Substitutions in a minibinder against RelE

The target is RelE, an addiction module toxin from Verrucomicrobiota. Its site spans a helical face running from L32 to T54, strand residues including I5 to T8 and G25 to D27, and a loop from A138 to P143.

Target sequence: MKTLIIRTGARLTIRAIATGTDENGRDKCPTLGFLQEQAALREGEMDKLAALLTETANNGPPHDDKKFKDLPGTDKIYEFKTSGGIRLFCFWDEGSLIVCTHGYLKGAQKAPKNEIQRAERFKRDYFQAKKDGGLIHAEPKRPSLR

Starting 90-residue binder: MSLKEKLEKIMKNNSLAEVKGDTVYLSADDSDPENPEDITVTISKEELKSDPELRKELKELRRKYAKQGSKVNPSAFFALDILMAIVNKK

Predicted complex (target, then binder):
Amino acid sequence: MKTLIIRTGARLTIRAIATGTDENGRDKCPTLGFLQEQAALREGEMDKLAALLTETANNGPPHDDKKFKDLPGTDKIYEFKTSGGIRLFCFWDEGSLIVCTHGYLKGAQKAPKNEIQRAERFKRDYFQAKKDGGLIHAEPKRPSLR
Amino acid sequence: MSLKEKLEKIMKNNSLAEVKGDTVYLSADDSDPENPEDITVTISKEELKSDPELRKELKELRRKYAKQGSKVNPSAFFALDILMAIVNKK
């Protein structure tokens, strides 16, 4: 299992899970696929999410349940939220790290049970890979400044 | 090399973006075997706002890569999205 950097900030790093490679050797990243879809259809909502992720990495998650919230009754799954219905599921890891699993566009109802279960499966697989020594945090090949 | 040329190389290569405050740091390998070299871009919010042609190009690039599906390097798309967030917050 591999993770890719979404944001690096003064308070924490935000990463996205990659679940293998496609036929062209590119990382398969559910978060990327969702964000690309939203960028094509709902640019204003993508701009809100990008700002929220940047703010979170630099200052920590906002204390505003309209933007960042735990999901009650789950295995410590959290979501980033925009007013237009973007939901990005994530969980915490040690070392000031937030790990995003995938995105979901909320309709009139709360998140479907299967999307929450999918996020919980990603979390279990992540920590299993970490325990087995099979977790790779993708890093730059060299420092951006030094 | 100009800022626009550096950004184009970053979008074509495996890249990493870091955001610290109002500054974005981007890095990619130059894959030219004759002259291999790191490409590093440091862009402030003010630099992005001062060039309206760059803002337009970044918007067009994000629209382009939003339609590419899995053919896009994920790190390059995330970096582009960071730049767009900064440009849009005048």
């Amino acid at each position: 299992m591999k993770t890719l950097i979404i944001r690096t900030g003064a308070r924490l790093t935000i990463r996205a899970i990659a679940t293998g490679t496609d036929e062209n050797g590119r990382d398969k990243c559910p978060t990327l696929g969702f964000l690309q879809e939203q960028a094509a259809l709902r640019e204003g909502e993508m701009d809100k999410l990008a700002a929220l992720l940047t703010e979170t990495a630099n200052n920590g998650p906002p204390h505003d349940d309209k933007k960042f919230k735990d999901l009650p009754g789950t295995d410590k799954i959290y979501e980033f939220k925009t007013s237009g219905g973007i939901r990005l599921f994530c969980f915490w890891d040690e070392g000031s790290l937030i790990v995003c699993t995938h995105g979901y566009l909320k309709g009139a109802q709360k998140a479907p049970k299967n999307e929450i279960q999918r996020a919980e499966r990603f979390k279990r697989d992540y920590f299993q890979a970490k325990k087995d020594g099979g977790l790779i945090h993708a890093e730059p090949k060299r420092p951006s400044l030094r | 090399m100009s800022l626009k040329e550096k950004l184009e190389k970053i979008m074509k290569n495996n890249s990493l973006a870091e955001v610290k405050g109002d500054t974005v740091y981007l890095s990619a390998d130059d894959s030219d075997p004759e002259n291999p070299e790191d490409i590093t871009v440091t862009i402030s919010k003010e630099e992005l706002k001062s060039d309206p042609e760059l803002r337009k190009e970044l918007k067009e690039l994000r629209r382009k890569y939003a339609k590419q599906g899995s053919k896009v390097n994920p790190s390059a798309f995330f970096a582009l999205d960071i730049l767009m967030a900064i440009v849009n917050k005048k």

All structures and binding effects here are predictions from computer models, not measurements. Each step makes substitutions in the binder and is compared with the best design so far.

Q: Is A85→K predicted to bind worse than the starting design?

A: Yes, far worse. A85, on the binder's fourth helix, rests against target A50. The lysine variant has no reliable pose, perhaps because a long, charged side chain fits poorly in this arrangement. Alanine stays.

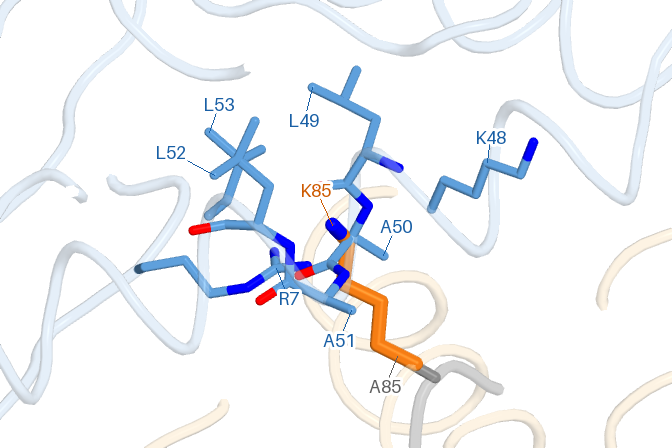
A85→K near target R7, A50 and L53, with the old side chain gray, the new one orange and target residues blue. Throughout, dashed lines are the polar contacts of just the one model drawn; the text follows the consensus of the predictions, so the two can differ.

Q: N13→E with P74→S leaves predicted binding about equal. True or false?

A: False; it improves, and both substitutions carry forward. Loop residue 13 goes from no steady contact to brushing target R26. On the fourth helix, P74 lay against target L4 and L32; serine keeps L32 and hydrogen-bonds to target Q36. The pose shifts, engaging binder K12 and N14 with target R26, while binder R62 and R63 lose their salt bridges to target D47 and E43, respectively. Neither substitution can be credited alone.

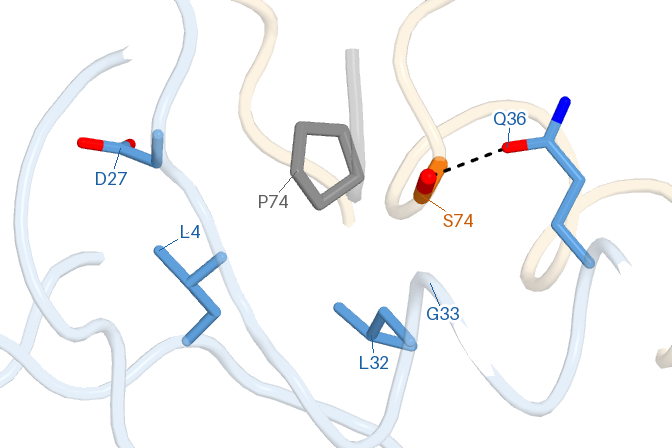
P74→S beside target L4, L32 and Q36.

Q: E18→R with R62→F would impair modelled recognition. True?

A: True, severely, and both are dropped. E18, on the binder's first strand, hydrogen-bonds to target T8 and forms a salt bridge with target R142. R62, on the third helix, now pairs with target E43. No dependable pose remains. An arginine facing R142 could be repelled, though the two effects aren't separated.

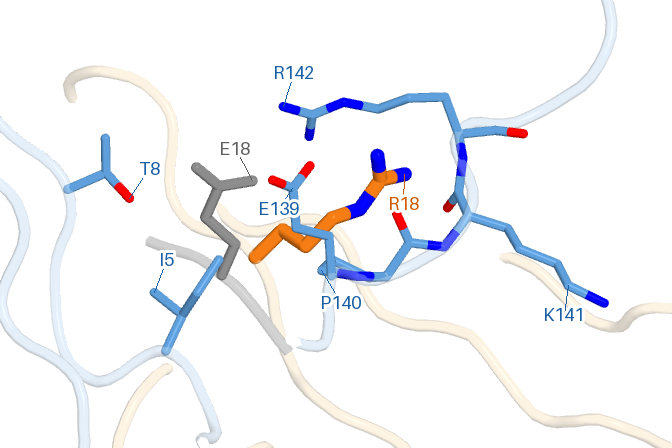
E18→R near target T8, P140 and R142.

Q: Is S75→A predicted to enhance affinity, reduce it or be neutral?

A: Neutral, so serine stays. This fourth-helix residue grazes target I5 and L32, and alanine grazes only L32. The hydroxyl appears to contribute little.

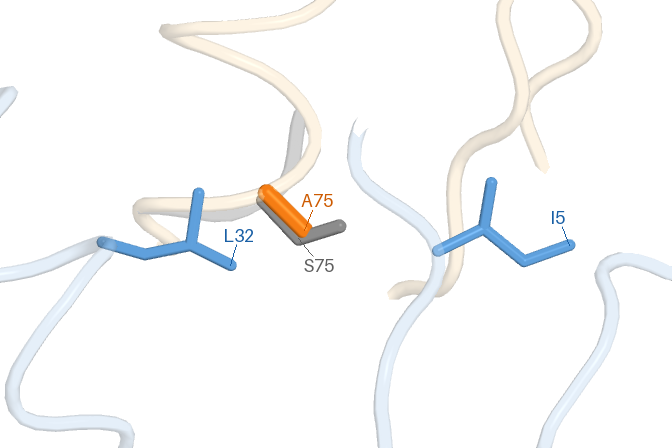
S75→A near target I5 and L32.

Q: Is N14→L with L16→N worse in predicted binding?

A: Yes, far worse, and neither is kept. The binder's loop residue N14 hydrogen-bonds to the backbone of target G25 and D27, while first-strand L16 lies against target A138, E139 and P140. The variant finds no convincing pose. Leucine cannot make those side-chain hydrogen bonds and asparagine offers less nonpolar surface, so either could be responsible.

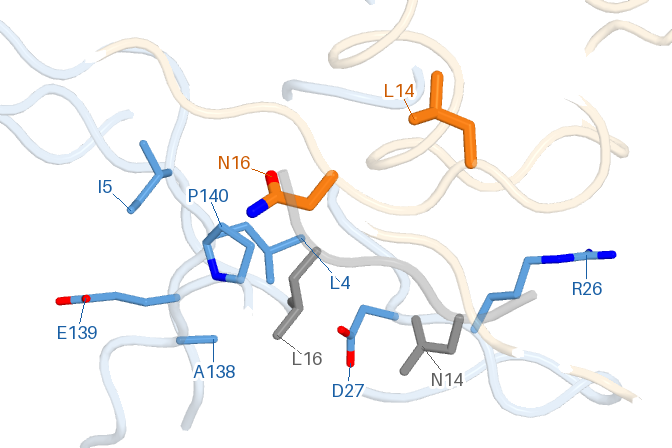
N14→L and L16→N near target R26, D27 and P140.

Q: Y25→W binds about equally in the model. True or false?

A: False; it is predicted to bind worse and is set aside. Y25, on the binder's second strand, lies against target R142. With tryptophan the pose is uncertain, suggesting that the bigger ring fits this spot less well.

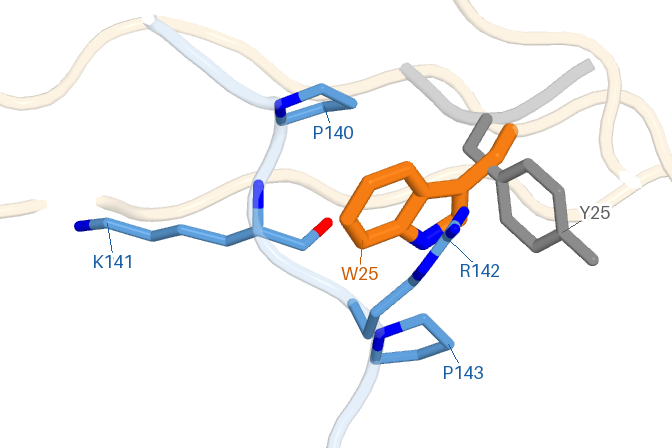
Y25→W beside target R142 and P143.

Q: E18→L with T40→I would impair predicted recognition. True?

A: True, by a wide margin, so both are discarded. Leucine can replace neither E18's hydrogen bond to target T8 nor its salt bridge to target R142. T40, on the binder's third strand, contacts target P143. No reliable pose emerges. Losing the glutamate is a plausible cause, but isoleucine may contribute.

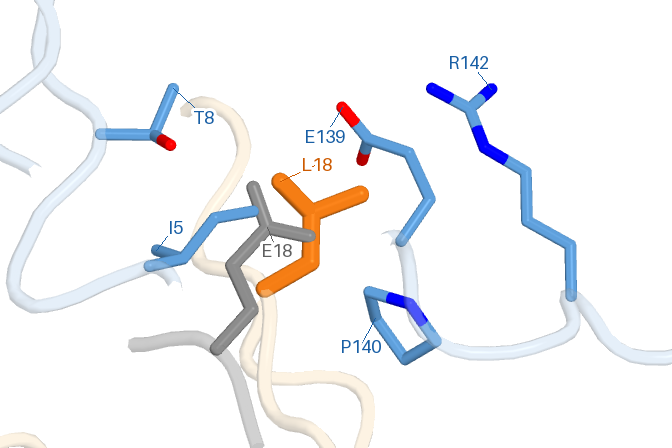
E18→L near target I5, T8 and R142.

Q: How does L16→R classify in predicted affinity: enhancing, reducing or neutral?

A: Strongly reducing, so leucine stays. Its fit against target A138 to P140 gives way to an unresolved pose, despite the opposite charge available at target E139. Nonpolar packing probably matters more here than charge pairing.

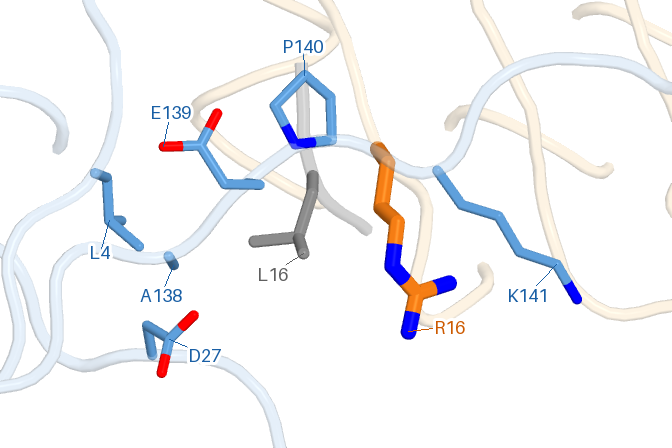
L16→R near target A138, E139 and P140.

Q: Is R62→V predicted to bind worse than the best design so far?

A: No, better, and it carries forward. The third-helix arginine had a salt bridge to target E43, while valine makes no lasting target contact. That bridge is evidently dispensable in the model, but the contacts don't explain the gain.

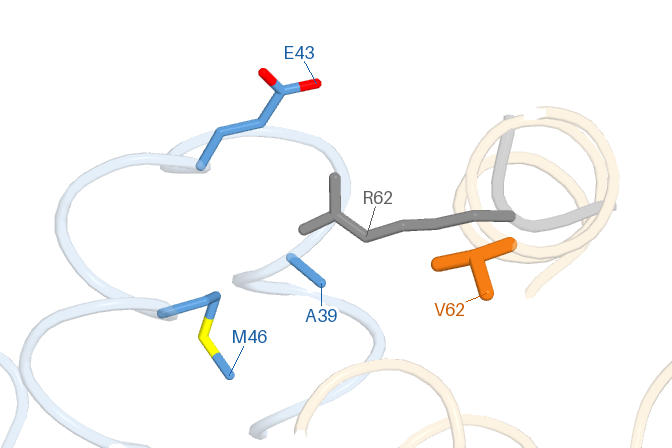
R62→V near target A39, E43 and M46.

Q: N14→I with A17→M leaves predicted binding about equal. True or false?

A: False; it is far worse, and both are dropped. N14 lies against target G25 and R26 and hydrogen-bonds to the target D27 backbone. First-strand A17 just reaches target I5 and P140. The variant cannot be placed with confidence; a lost hydrogen bond or crowding by methionine could account for it.

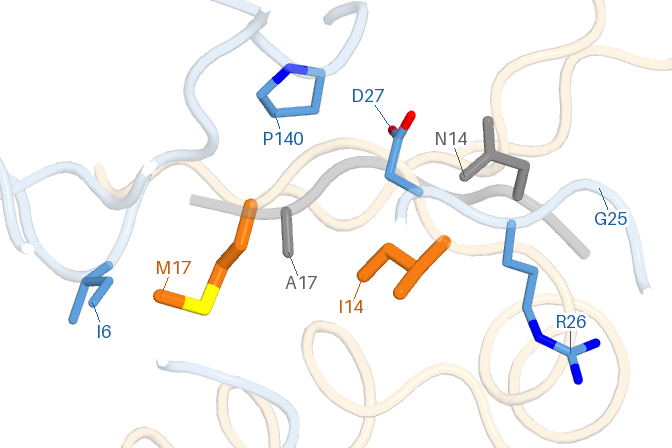
N14→I and A17→M near target R26, D27 and P140.

Q: A85→K, made on the current design, would impair modelled recognition. True?

A: Not true; it improves, and the lysine carries forward. A85 now only skims target D47 and A50. Lysine lies along target M46, D47 and A50 and forms a salt bridge with D47. The same substitution did badly before N13→E, P74→S and R62→V, so the altered surroundings, perhaps the shifted pose, seem to let it fit.

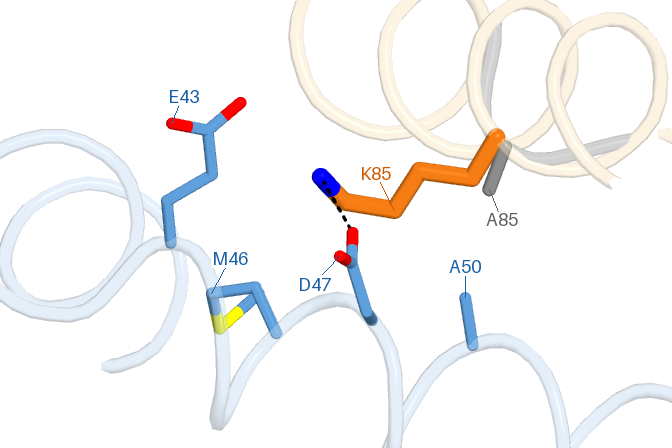
A85→K beside target M46, D47 and A50.

Q: Is D81→Y affinity-enhancing, affinity-reducing or neutral in the prediction?

A: Neutral, and it isn't kept. Fourth-helix D81 lightly touches target A39 and M46; tyrosine presses against both and hydrogen-bonds to target D47. Binder K85 gains a salt bridge to target E43 but leaves M46, and binder S74 loses its packing against target Q36. Gains and losses may cancel.

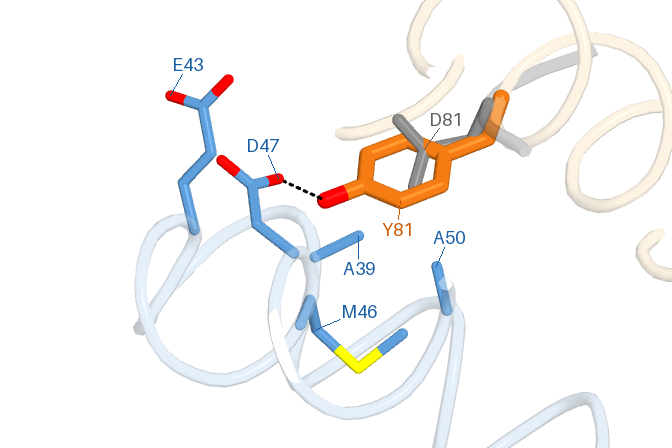
D81→Y beside target A39, M46 and D47.

Q: Is D29→E with D81→Y predicted to bind worse?

A: No, they're comparable, and the best design so far stands. Either acid at binder loop position 29 only brushes target K141, so the extra length seems to add little. Tyrosine repeats its contacts, while binder K85 loses touch with target M46 and A50.

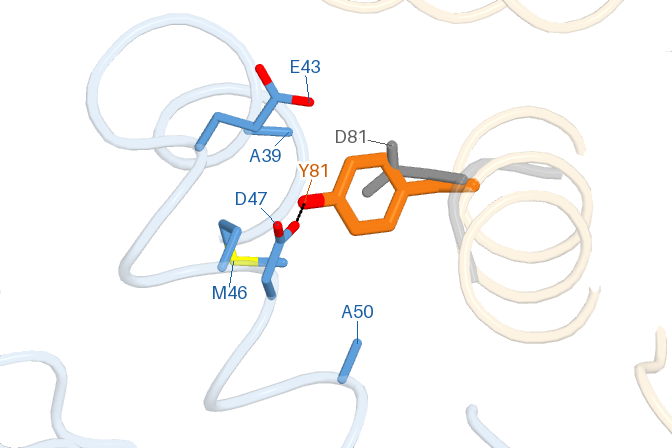
D81→Y among target A39, E43, M46 and D47.

Q: A17→S binds about equally in the model. True or false?

A: False; predicted binding is far worse, so alanine stays. Both residues graze target I5 and P140, and binder S74 even gains a hydrogen bond to target Q36. The contacts don't account for the drop.

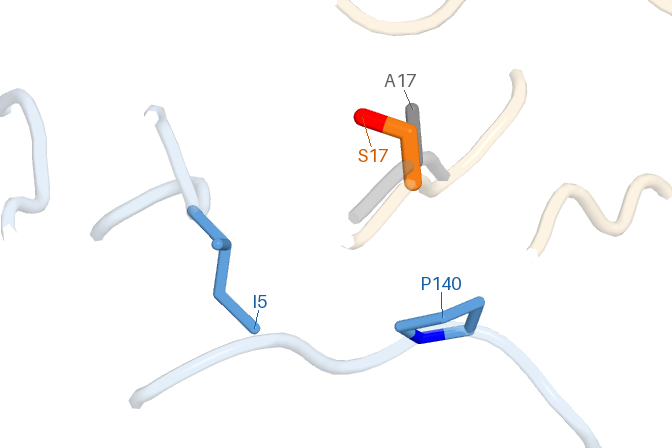
A17→S near target I5 and P140.

Q: L7→I with D81→Y would impair predicted recognition. True?

A: Not true; it holds steady, and neither is adopted. Position 7, on the binder's first helix, has no consistent target contact either way. Tyrosine again meets target A39, M46 and D47, while binder I82 trades target R7 for A50. The contacts appear rearranged with no net benefit.

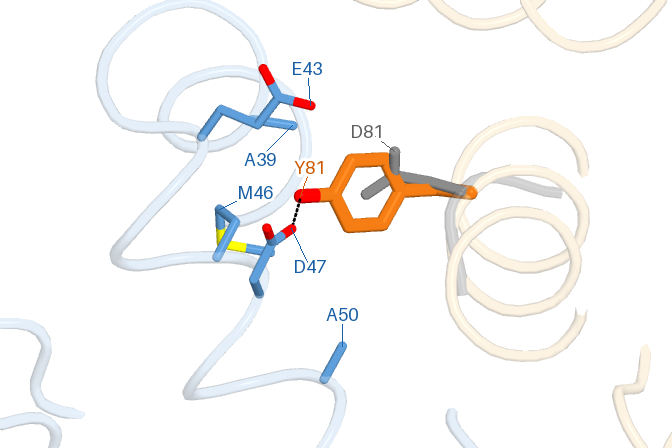
D81→Y near target M46, D47 and A50.

Q: How does I82→E classify in predicted affinity: enhancing, reducing or neutral?

A: Strongly reducing, so isoleucine stays. This fourth-helix residue leans on target R7. Glutamate could in principle pair with arginine, yet no trustworthy pose results. The position probably needs nonpolar contact with the arginine's carbon chain.

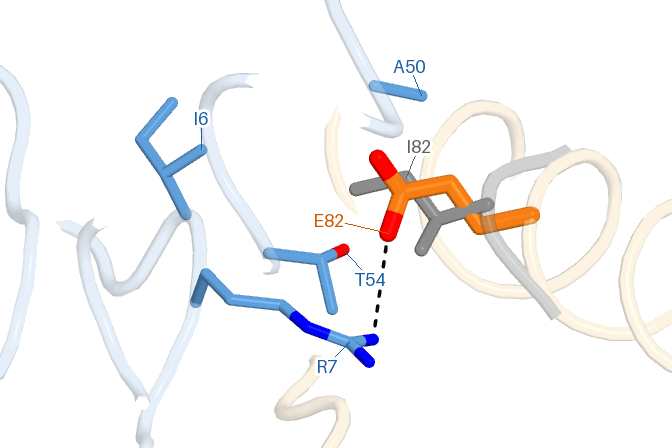
I82→E near target I6, R7 and A50.

Q: Is V72→N worse in predicted binding than the best design so far?

A: Yes, worse, and valine stays. In this binder loop, V72 makes a backbone hydrogen bond to target Q36, whereas asparagine only grazes target R26 and Q36. The valine side chain may help hold the backbone in position.

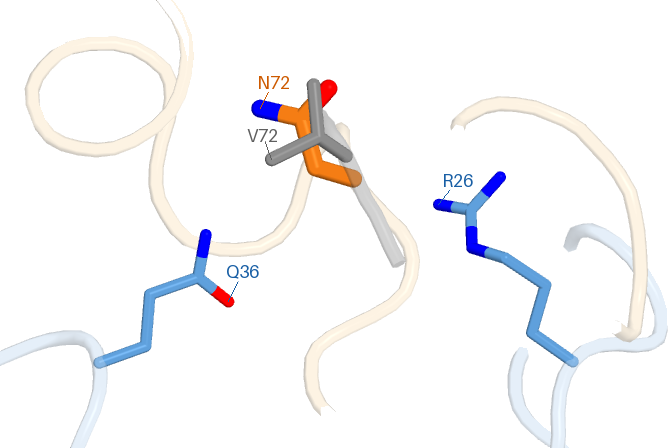
V72→N near target R26 and Q36.

The best design overall carries N13→E, R62→V, P74→S and A85→K. It is predicted to bind far better than the start, with a confidently modelled interface.

Final sequence: MSLKEKLEKIMKENSLAEVKGDTVYLSADDSDPENPEDITVTISKEELKSDPELRKELKELVRKYAKQGSKVNSSAFFALDILMKIVNKK

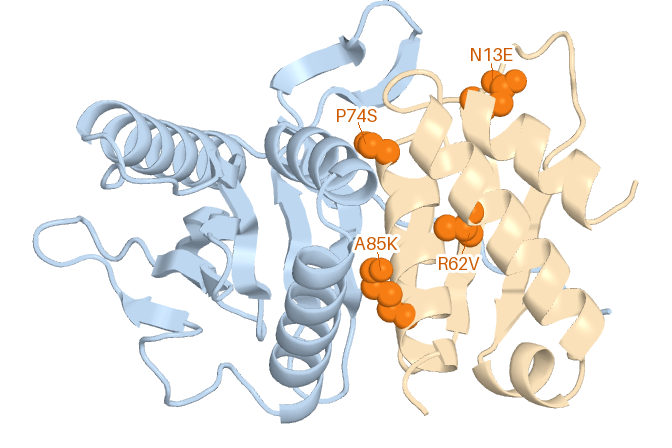
The final complex, with the target pale blue, the binder pale orange and side chains that differ from the start as orange spheres.

Along the target's strands and 138–143 loop, the predictions favor nonpolar L16 against P140, small A17, and aromatic Y25 against R142. They also favor polar N14 at the target D27 backbone and acidic E18 at target T8 and R142, although those two were only changed in pairs. Binder residues 19 and 21 add backbone hydrogen bonds to target R7 and T8.

On the helical face, the modelled interface rests on binder V72 and S74 at target Q36, aromatic F77 against target A39, and F78 against target L32, L35, M46 and L53. The predictions favor nonpolar I82 beside target R7, valine over arginine at 62 and, in the later design, lysine at 85 to meet target D47. Positions 75 and 81 tolerate the changes tried without gaining from them. They argue against a charge at 16 or 82, serine at 17, tryptophan at 25 and asparagine at 72, even where an opposite charge on the target looks inviting.